Engineer: The target is a CopG family transcriptional regulator from Cytophagales: MNDRKSLSISLGTHRQLEKLSDQLGLSHKDLVAIMLQFFAVTKLDPRYPKADAPDIVLKKLTDKVDSLDKRFIGFIREQEKEILKPMRADVQALRQAVESGLGGGVTPQQLEEQLTSVVEAVQTLVRLSFRTALVDNALRSEYKQQADQLIAQQNGL

The starting minibinder is: DLSIAEKLESIFDQYEDILDEIDADDDSLKKLKKFAKDVVSLAKKFLKSLKKLVTGVEKNKTDDIKDALDDLEDAIDQMEELFDDFRDA

This is the structural model for those sequences.
Amino acid sequence: MNDRKSLSISLGTHRQLEKLSDQLGLSHKDLVAIMLQFFAVTKLDPRYPKADAPDIVLKKLTDKVDSLDKRFIGFIREQEKEILKPMRADVQALRQAVESGLGGGVTPQQLEEQLTSVVEAVQTLVRLSFRTALVDNALRSEYKQQADQLIAQQNGL
Amino acid sequence: DLSIAEKLESIFDQYEDILDEIDADDDSLKKLKKFAKDVVSLAKKFLKSLKKLVTGVEKNKTDDIKDALDDLEDAIDQMEELFDDFRDA
């Protein structure tokens, strides 16, 4: 019983098949069978090679994590100007008021206002830093899991 | 209000515990975790110095007031250095 079929391909296609077969250490028959299985399993359409390969997806995820880190650093730096500078001004005002108090007195209202402002600034700094670390941790764990899944799929070929 | 500062210190202790649970194996997350823990630690130091200031004013203890003001400015200096180091790292 003859269960073989022949396939006619151009010389250029045959050279490409031969080159890839040599690189992978496979016979032409085995390479063709493996390529067909690959497209059947992954459901990738070979007419559209712009579909992201696993290593391209990994790079995109890595670039996205790096971009988020730079955005977080920039966001925290903006809060430095909005929080730390007024906080230092409040402490300096407290020192000047106490030093004047050696000659003129600190009013209870001045002390209460400065303390309230400073406590709010501290609270905001801690909340922003804490939330940023938690969000970054959650995002990195999700991206790491996706990358590990893609690598496992690639290795299972 | 000193009771608010005490409540915040307790909340900040819980934040430190949660941050310690972050298993950071990426260099960027390690840096951010350390930054967040250092901010919380300095914030607790700052709140302790505020309580010392208020108590010193209430008891009219000039040396305690001066020490508390020095501690507050030192904590702000360390906070600014921490932000500068994080930005440059």

Analyst: The structures and outcomes here all come from computational prediction, with no binding measured.

Engineer: The first design changes binder Glu80 to Phe in helix 3, where the glutamate forms a salt bridge with target Arg88. Is it a stronger or weaker binder?

Analyst: Stronger, by prediction, so it becomes the template for further substitutions. The ring lies against target Glu80, Leu84, Lys85 and Arg88. Covering the leucine and the carbon stems of those charged residues probably outweighs the salt bridge.

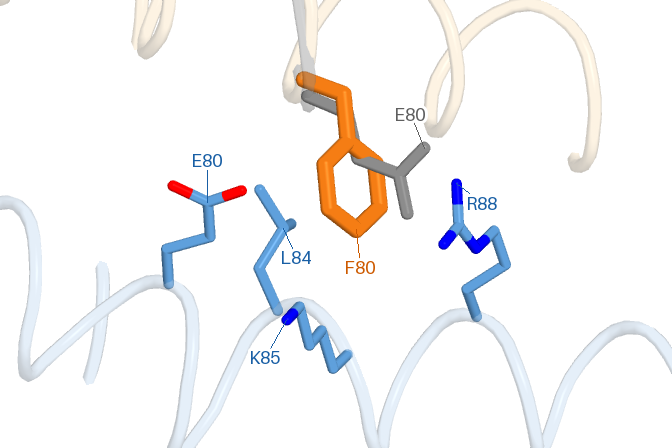
Binder Glu80 to Phe beside target Glu80, Leu84, Lys85 and Arg88, with the old side chain gray, the new one orange and target residues blue. Here and below, any dashes link polar atoms that lie close in one sampled model; a bond that most other predictions lack is treated as absent in the text.

Engineer: Take Leu69 to Gln with Asp84 to Leu, both in binder helix 3. Leu69 contacts target Leu94, Arg95 and Val98, while Asp84 sits near the similarly charged target Glu80. Keep or drop?

Analyst: Drop it; predicted binding suffers. Gln69 retains only Arg95, and Leu84 finds no lasting partner. Losing hydrophobic cover at 69 is a plausible cause, but the two effects can't be separated.

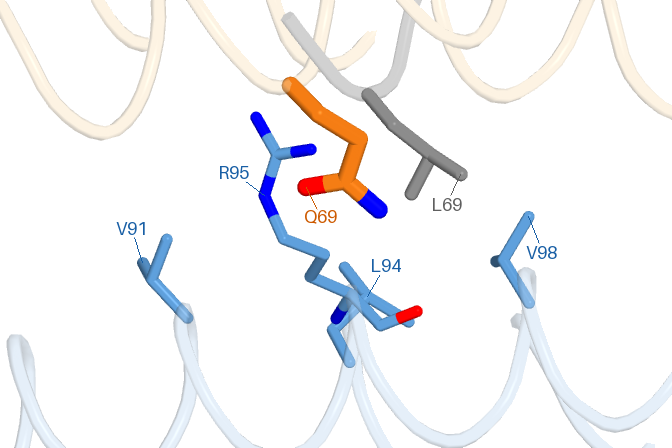
Binder Leu69 to Gln, with target Val91, Leu94, Arg95 and Val98.

Engineer: Binder Leu19, in helix 1, rests against target Phe130. Is Leu19 to Phe beneficial?

Analyst: No, it is predicted to be inconsequential, so leucine stays. The ring adds target Ala133, but some contacts elsewhere disappear. Leucine may already cover this patch adequately.

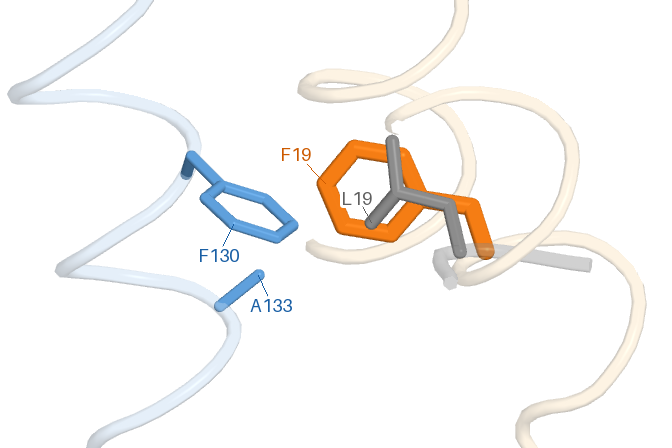
Binder Leu19 to Phe, with target Phe130 and Ala133.

Engineer: Binder Arg87, in helix 3, pairs with target Glu80 but also lies against the positive target Arg77. Does Arg87 to Val give the target a stronger partner?

Analyst: No, an equivalent one in the model, and the template stands. Valine touches target Ile73, Ile76 and Arg77. Added hydrophobic contact and relief from repulsion may offset the lost salt bridge.

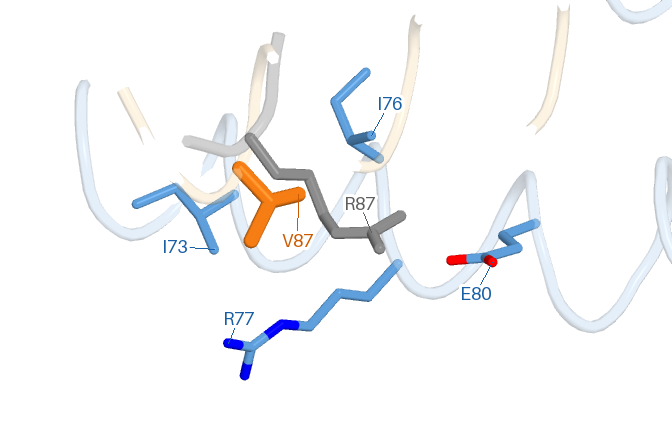
Binder Arg87 to Val, with target Ile73, Ile76, Arg77 and Glu80.

Engineer: Leu2, in the binder's opening loop, has no consistent contact with the target. Is Leu2 to Phe stronger or weaker?

Analyst: It is predicted to be stronger, so the template now carries Phe2 and Phe80. The ring reaches target Val119, and binder Ile22 picks up target Ala133. A broader hydrophobic interface may help, though the Val119 contact need not be the whole explanation.

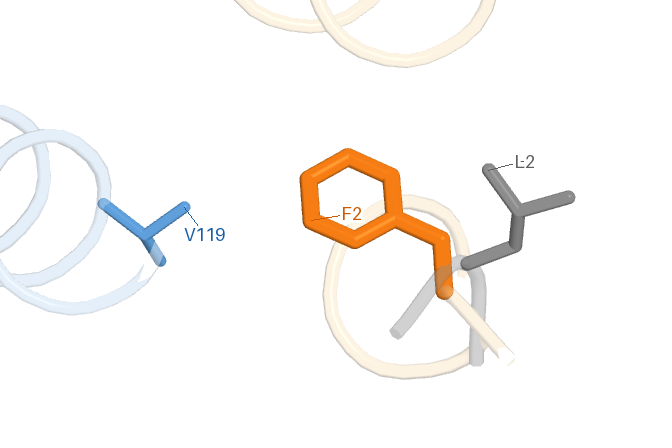
Binder Leu2 to Phe, with target Val119.

Engineer: In helix 2, binder Leu29 lies against target Asn137 and Arg140. Would you keep Leu29 to Glu?

Analyst: It could go either way; computed binding doesn't shift, and leucine remains. Glutamate only grazes Asn137 and forms no salt bridge with Arg140. Placing an opposite charge nearby does not guarantee a pairing.

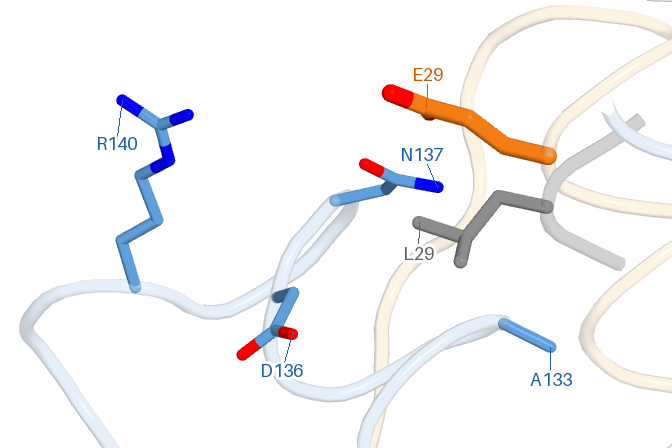
Binder Leu29 to Glu, with target Ala133, Asp136, Asn137 and Arg140.

Engineer: Does Leu8 to Met benefit binding? That helix 1 leucine contacts target Gln123.

Analyst: No, the predicted effect is negligible, so it isn't adopted. Methionine keeps Gln123 and adds target Val119 and Val122. Its greater flexibility may make it costlier to hold in place, cancelling the extra reach.

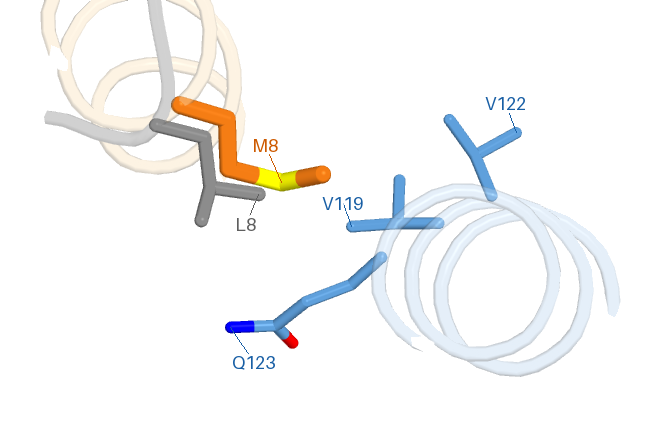
Binder Leu8 to Met, with target Val119, Val122 and Gln123.

Engineer: Binder Tyr15, also in helix 1, covers target Val126 and Phe130. Does Tyr15 to Phe make a stronger partner?

Analyst: No, the model gives a comparable one, and tyrosine stays. Phenylalanine holds both contacts and also meets target Leu150 and Ile151. The ring seems to do the work, with the hydroxyl dispensable.

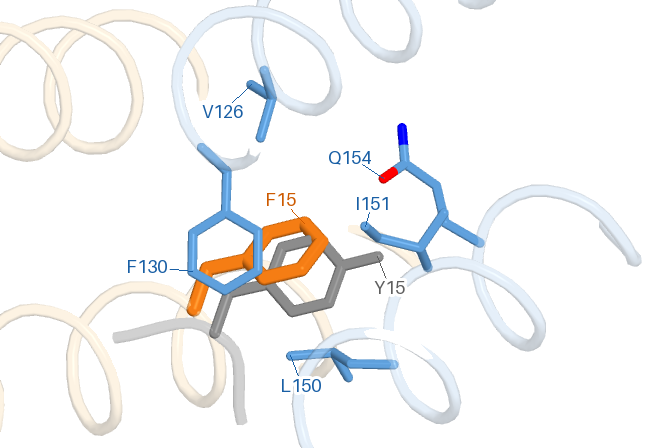
Binder Tyr15 to Phe, with target Val126, Phe130, Leu150 and Ile151.

Engineer: Consider Phe2 to Leu with Ala43 to Leu. Binder Phe2 touches target Val119, and Ala43, in helix 2, just brushes target Val122 and Val126. Stronger or weaker?

Analyst: Weaker, as predicted, so the template keeps both residues. Leu2 lets go of Val119, while Leu43 presses against target Val122, Leu125 and Val126. Undoing the earlier gain at position 2 could explain the decline, so Leu43 can't be judged alone.

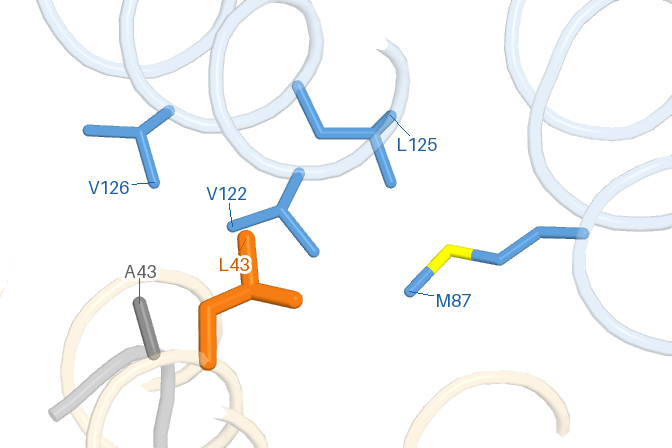
Binder Ala43 to Leu, with target Met87, Val122, Leu125 and Val126.

Engineer: Binder Phe80 spans target Glu80, Leu84, Lys85 and Arg88. Would you keep or drop Phe80 to Glu?

Analyst: Drop it; modelled binding declines. Glutamate restores the Arg88 salt bridge and still touches Leu84, but gives up target Glu80 and Lys85. This supports the idea that broad coverage matters more here than charge pairing.

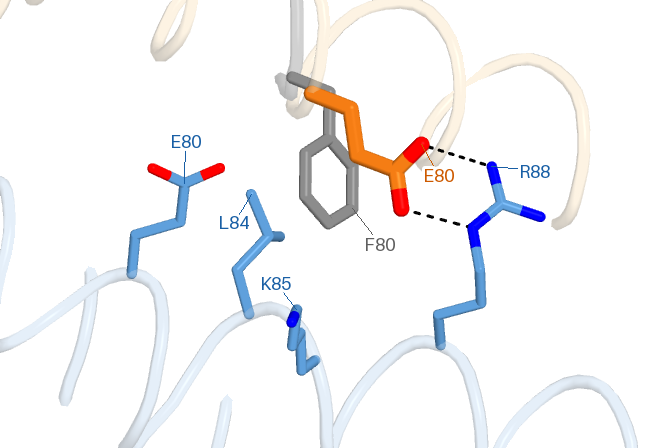
Binder Phe80 to Glu, with target Glu80, Leu84, Lys85 and Arg88.

Engineer: In helix 1, binder Phe12 sits on target Val122 and Val126. Is Phe12 to Ser beneficial?

Analyst: No, it is predicted to be detrimental, and Phe12 stays. Serine scarcely reaches Val126, and binder Val39 loses that valine too. A small polar side chain probably leaves this hydrophobic surface poorly filled.

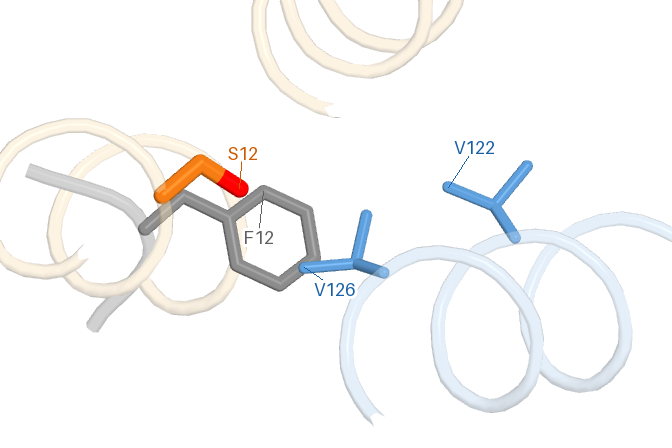
Binder Phe12 to Ser, with target Val122 and Val126.

Engineer: Another design combines Phe2 to Tyr with Phe83 to Asn. Binder Phe2 meets target Val119, while Phe83, in helix 3, contacts target Ile76, Gln79, Glu80, Leu84 and Leu125. Is that a stronger partner?

Analyst: No, an equivalent one by prediction, so neither is carried forward. Tyr2 makes no persistent contact. Asn83 loses both leucines but still touches Ile76 and hydrogen-bonds to target Gln79 and Glu80. Those bonds may compensate, though the pairing hides each substitution's effect.

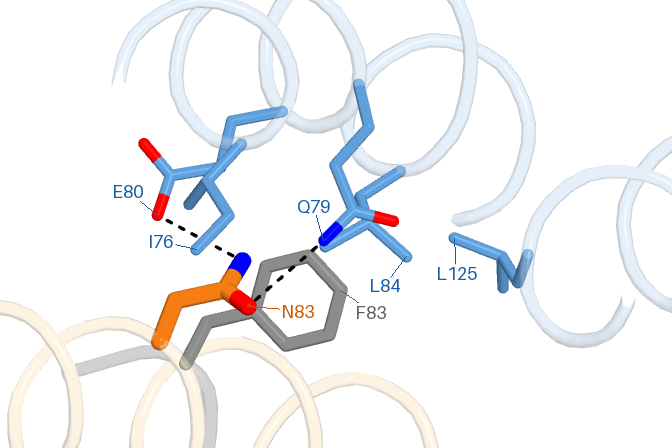
Binder Phe83 to Asn, with target Ile76, Gln79, Glu80, Leu84 and Leu125.

Engineer: What about Ser28 to Asn with Phe86 to Tyr? Binder Ser28, in helix 2, lightly touches target Asp69 and Arg140, and Phe86, in helix 3, rests on target Ile76. Stronger or weaker?

Analyst: Stronger in the prediction, and both join the template. Asn28 settles against Asp69 with a hydrogen bond, and Tyr86 contacts target Phe72 instead of Ile76. An amide donor suits the carboxylate, and the aromatic rings suit each other, but either or both could be responsible.

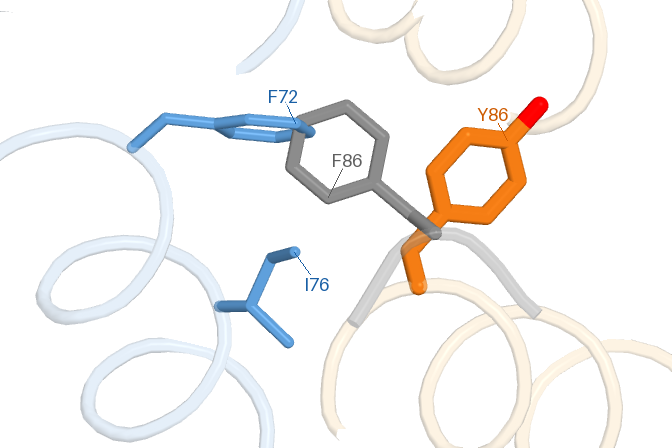
Binder Phe86 to Tyr, with target Phe72 and Ile76.

Engineer: Binder Leu69 now touches target Arg95 and Val98. Keep or drop Leu69 to Phe?

Analyst: Either way; expected binding holds level, so leucine remains. The ring adds target Leu94, while binder Asn28 loses some contact with target Asp69. Both hydrophobic side chains appear adequate here.

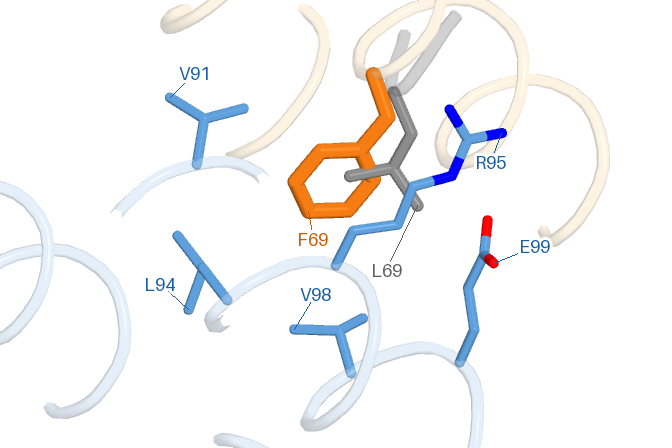
Binder Leu69 to Phe, with target Leu94, Arg95 and Val98.

Engineer: Binder Leu29 still contacts target Asn137 and Arg140. Is Leu29 to Glu beneficial in this template?

Analyst: No, here it is predicted to be detrimental and is discarded. Glutamate touches Arg140 without a salt bridge and loses Asn137. The same substitution was neutral before Asn28 and Tyr86 arrived, so its cost seems to depend on context, for reasons the contacts leave unclear.

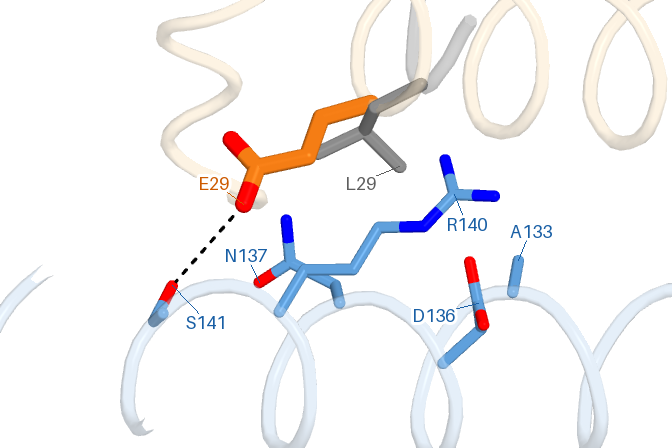
Binder Leu29 to Glu, with target Asp136, Asn137 and Arg140.

Engineer: Binder Lys31, in helix 2, only skims target Phe72. Does Lys31 to Tyr make a stronger partner?

Analyst: No, a weaker one in the model, so lysine stays. Tyrosine does settle against Phe72, but binder Ile22 loses target Ala133 and Leu134. The ring might shift the fit, though the contacts don't establish a cause.

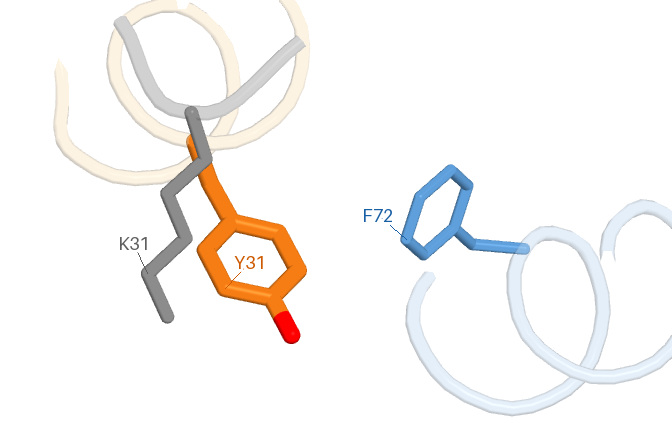
Binder Lys31 to Tyr, with target Phe72.

Engineer: Take Ala36 to Leu with Asp84 to Arg. Binder Ala36, in helix 2, meets target Ser129, and Asp84 remains near target Glu80. Stronger or weaker?

Analyst: Predicted binding is weaker, and neither is kept. Leu36 extends to target Phe130 and Ala133, while binder Ile18 loses Phe130 and Ile22 loses Ala133 and Leu134. Arg84 makes only glancing contact with target Glu80. Leucine may crowd its neighbors, but the arginine could also contribute.

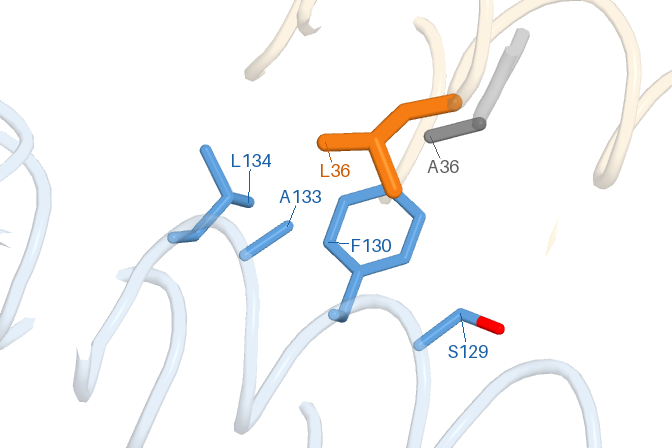
Binder Ala36 to Leu, with target Ser129, Phe130, Ala133 and Leu134.

Engineer: In helix 1, binder Ile18 contacts target Phe130 and Leu134. Would you keep Ile18 to Arg?

Analyst: Either way; predicted binding is about unchanged, so isoleucine stays. Arginine loses Leu134 but retains Phe130, perhaps because its long side chain can also lie along an aromatic ring.

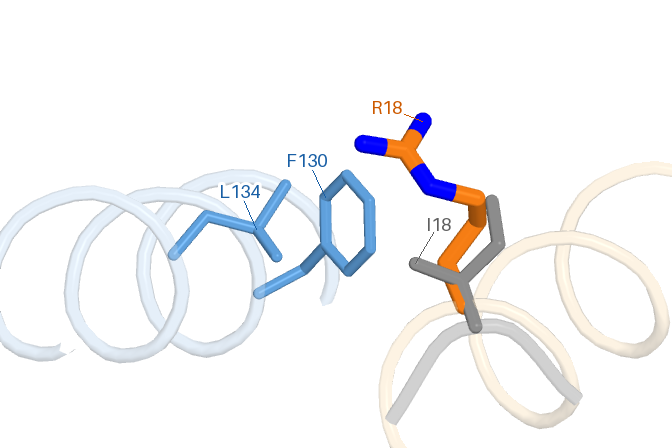
Binder Ile18 to Arg, with target Phe130 and Leu134.

Engineer: Which design is best overall?

Analyst: The one carrying Leu2 to Phe, Ser28 to Asn, Glu80 to Phe and Phe86 to Tyr. It is predicted to bind far better than the starting design, with a confidently modelled interface.

Its sequence is: DFSIAEKLESIFDQYEDILDEIDADDDNLKKLKKFAKDVVSLAKKFLKSLKKLVTGVEKNKTDDIKDALDDLEDAIDQMFELFDDYRDA

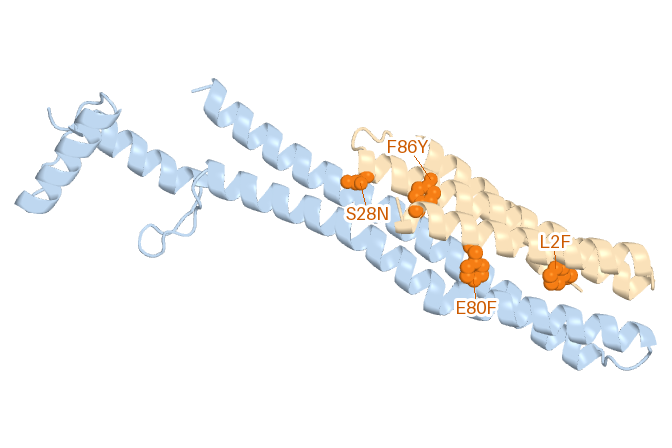
The final complex, with the target pale blue, the binder pale orange and side chains that differ from the start shown as orange spheres.

Engineer: What does this target want from a binder?

Analyst: The predictions favor broad hydrophobic coverage of its helices. The clearest preferences are binder Phe80 over target Leu84 and its charged neighbors, a large hydrophobic residue like Phe12 against target Val126, and Phe rather than Leu at binder position 2, near target Val119. Around target Phe130, binder position 15 takes either Tyr or Phe and position 19 either Leu or Phe. Position 69 accepts Leu or Phe beside target Val98.

Binder Asn28 and Tyr86 are favored as a pair, offering a hydrogen bond to target Asp69 and a ring for target Phe72. Binder Phe46 and Ile76 cover target Met87 and Val91, and Asp70 and Glu73 pair with target Arg95, though none of those binder positions was varied.

The predictions argue against Ser at binder position 12, Glu at 80, and, in the final template, Glu at 29 or Tyr at 31. Gln69 with Leu84, and Leu36 with Arg84, are disfavored as pairs. Extra bulk or a nearby opposite charge is not enough by itself; new contacts often come with losses elsewhere and no predicted gain.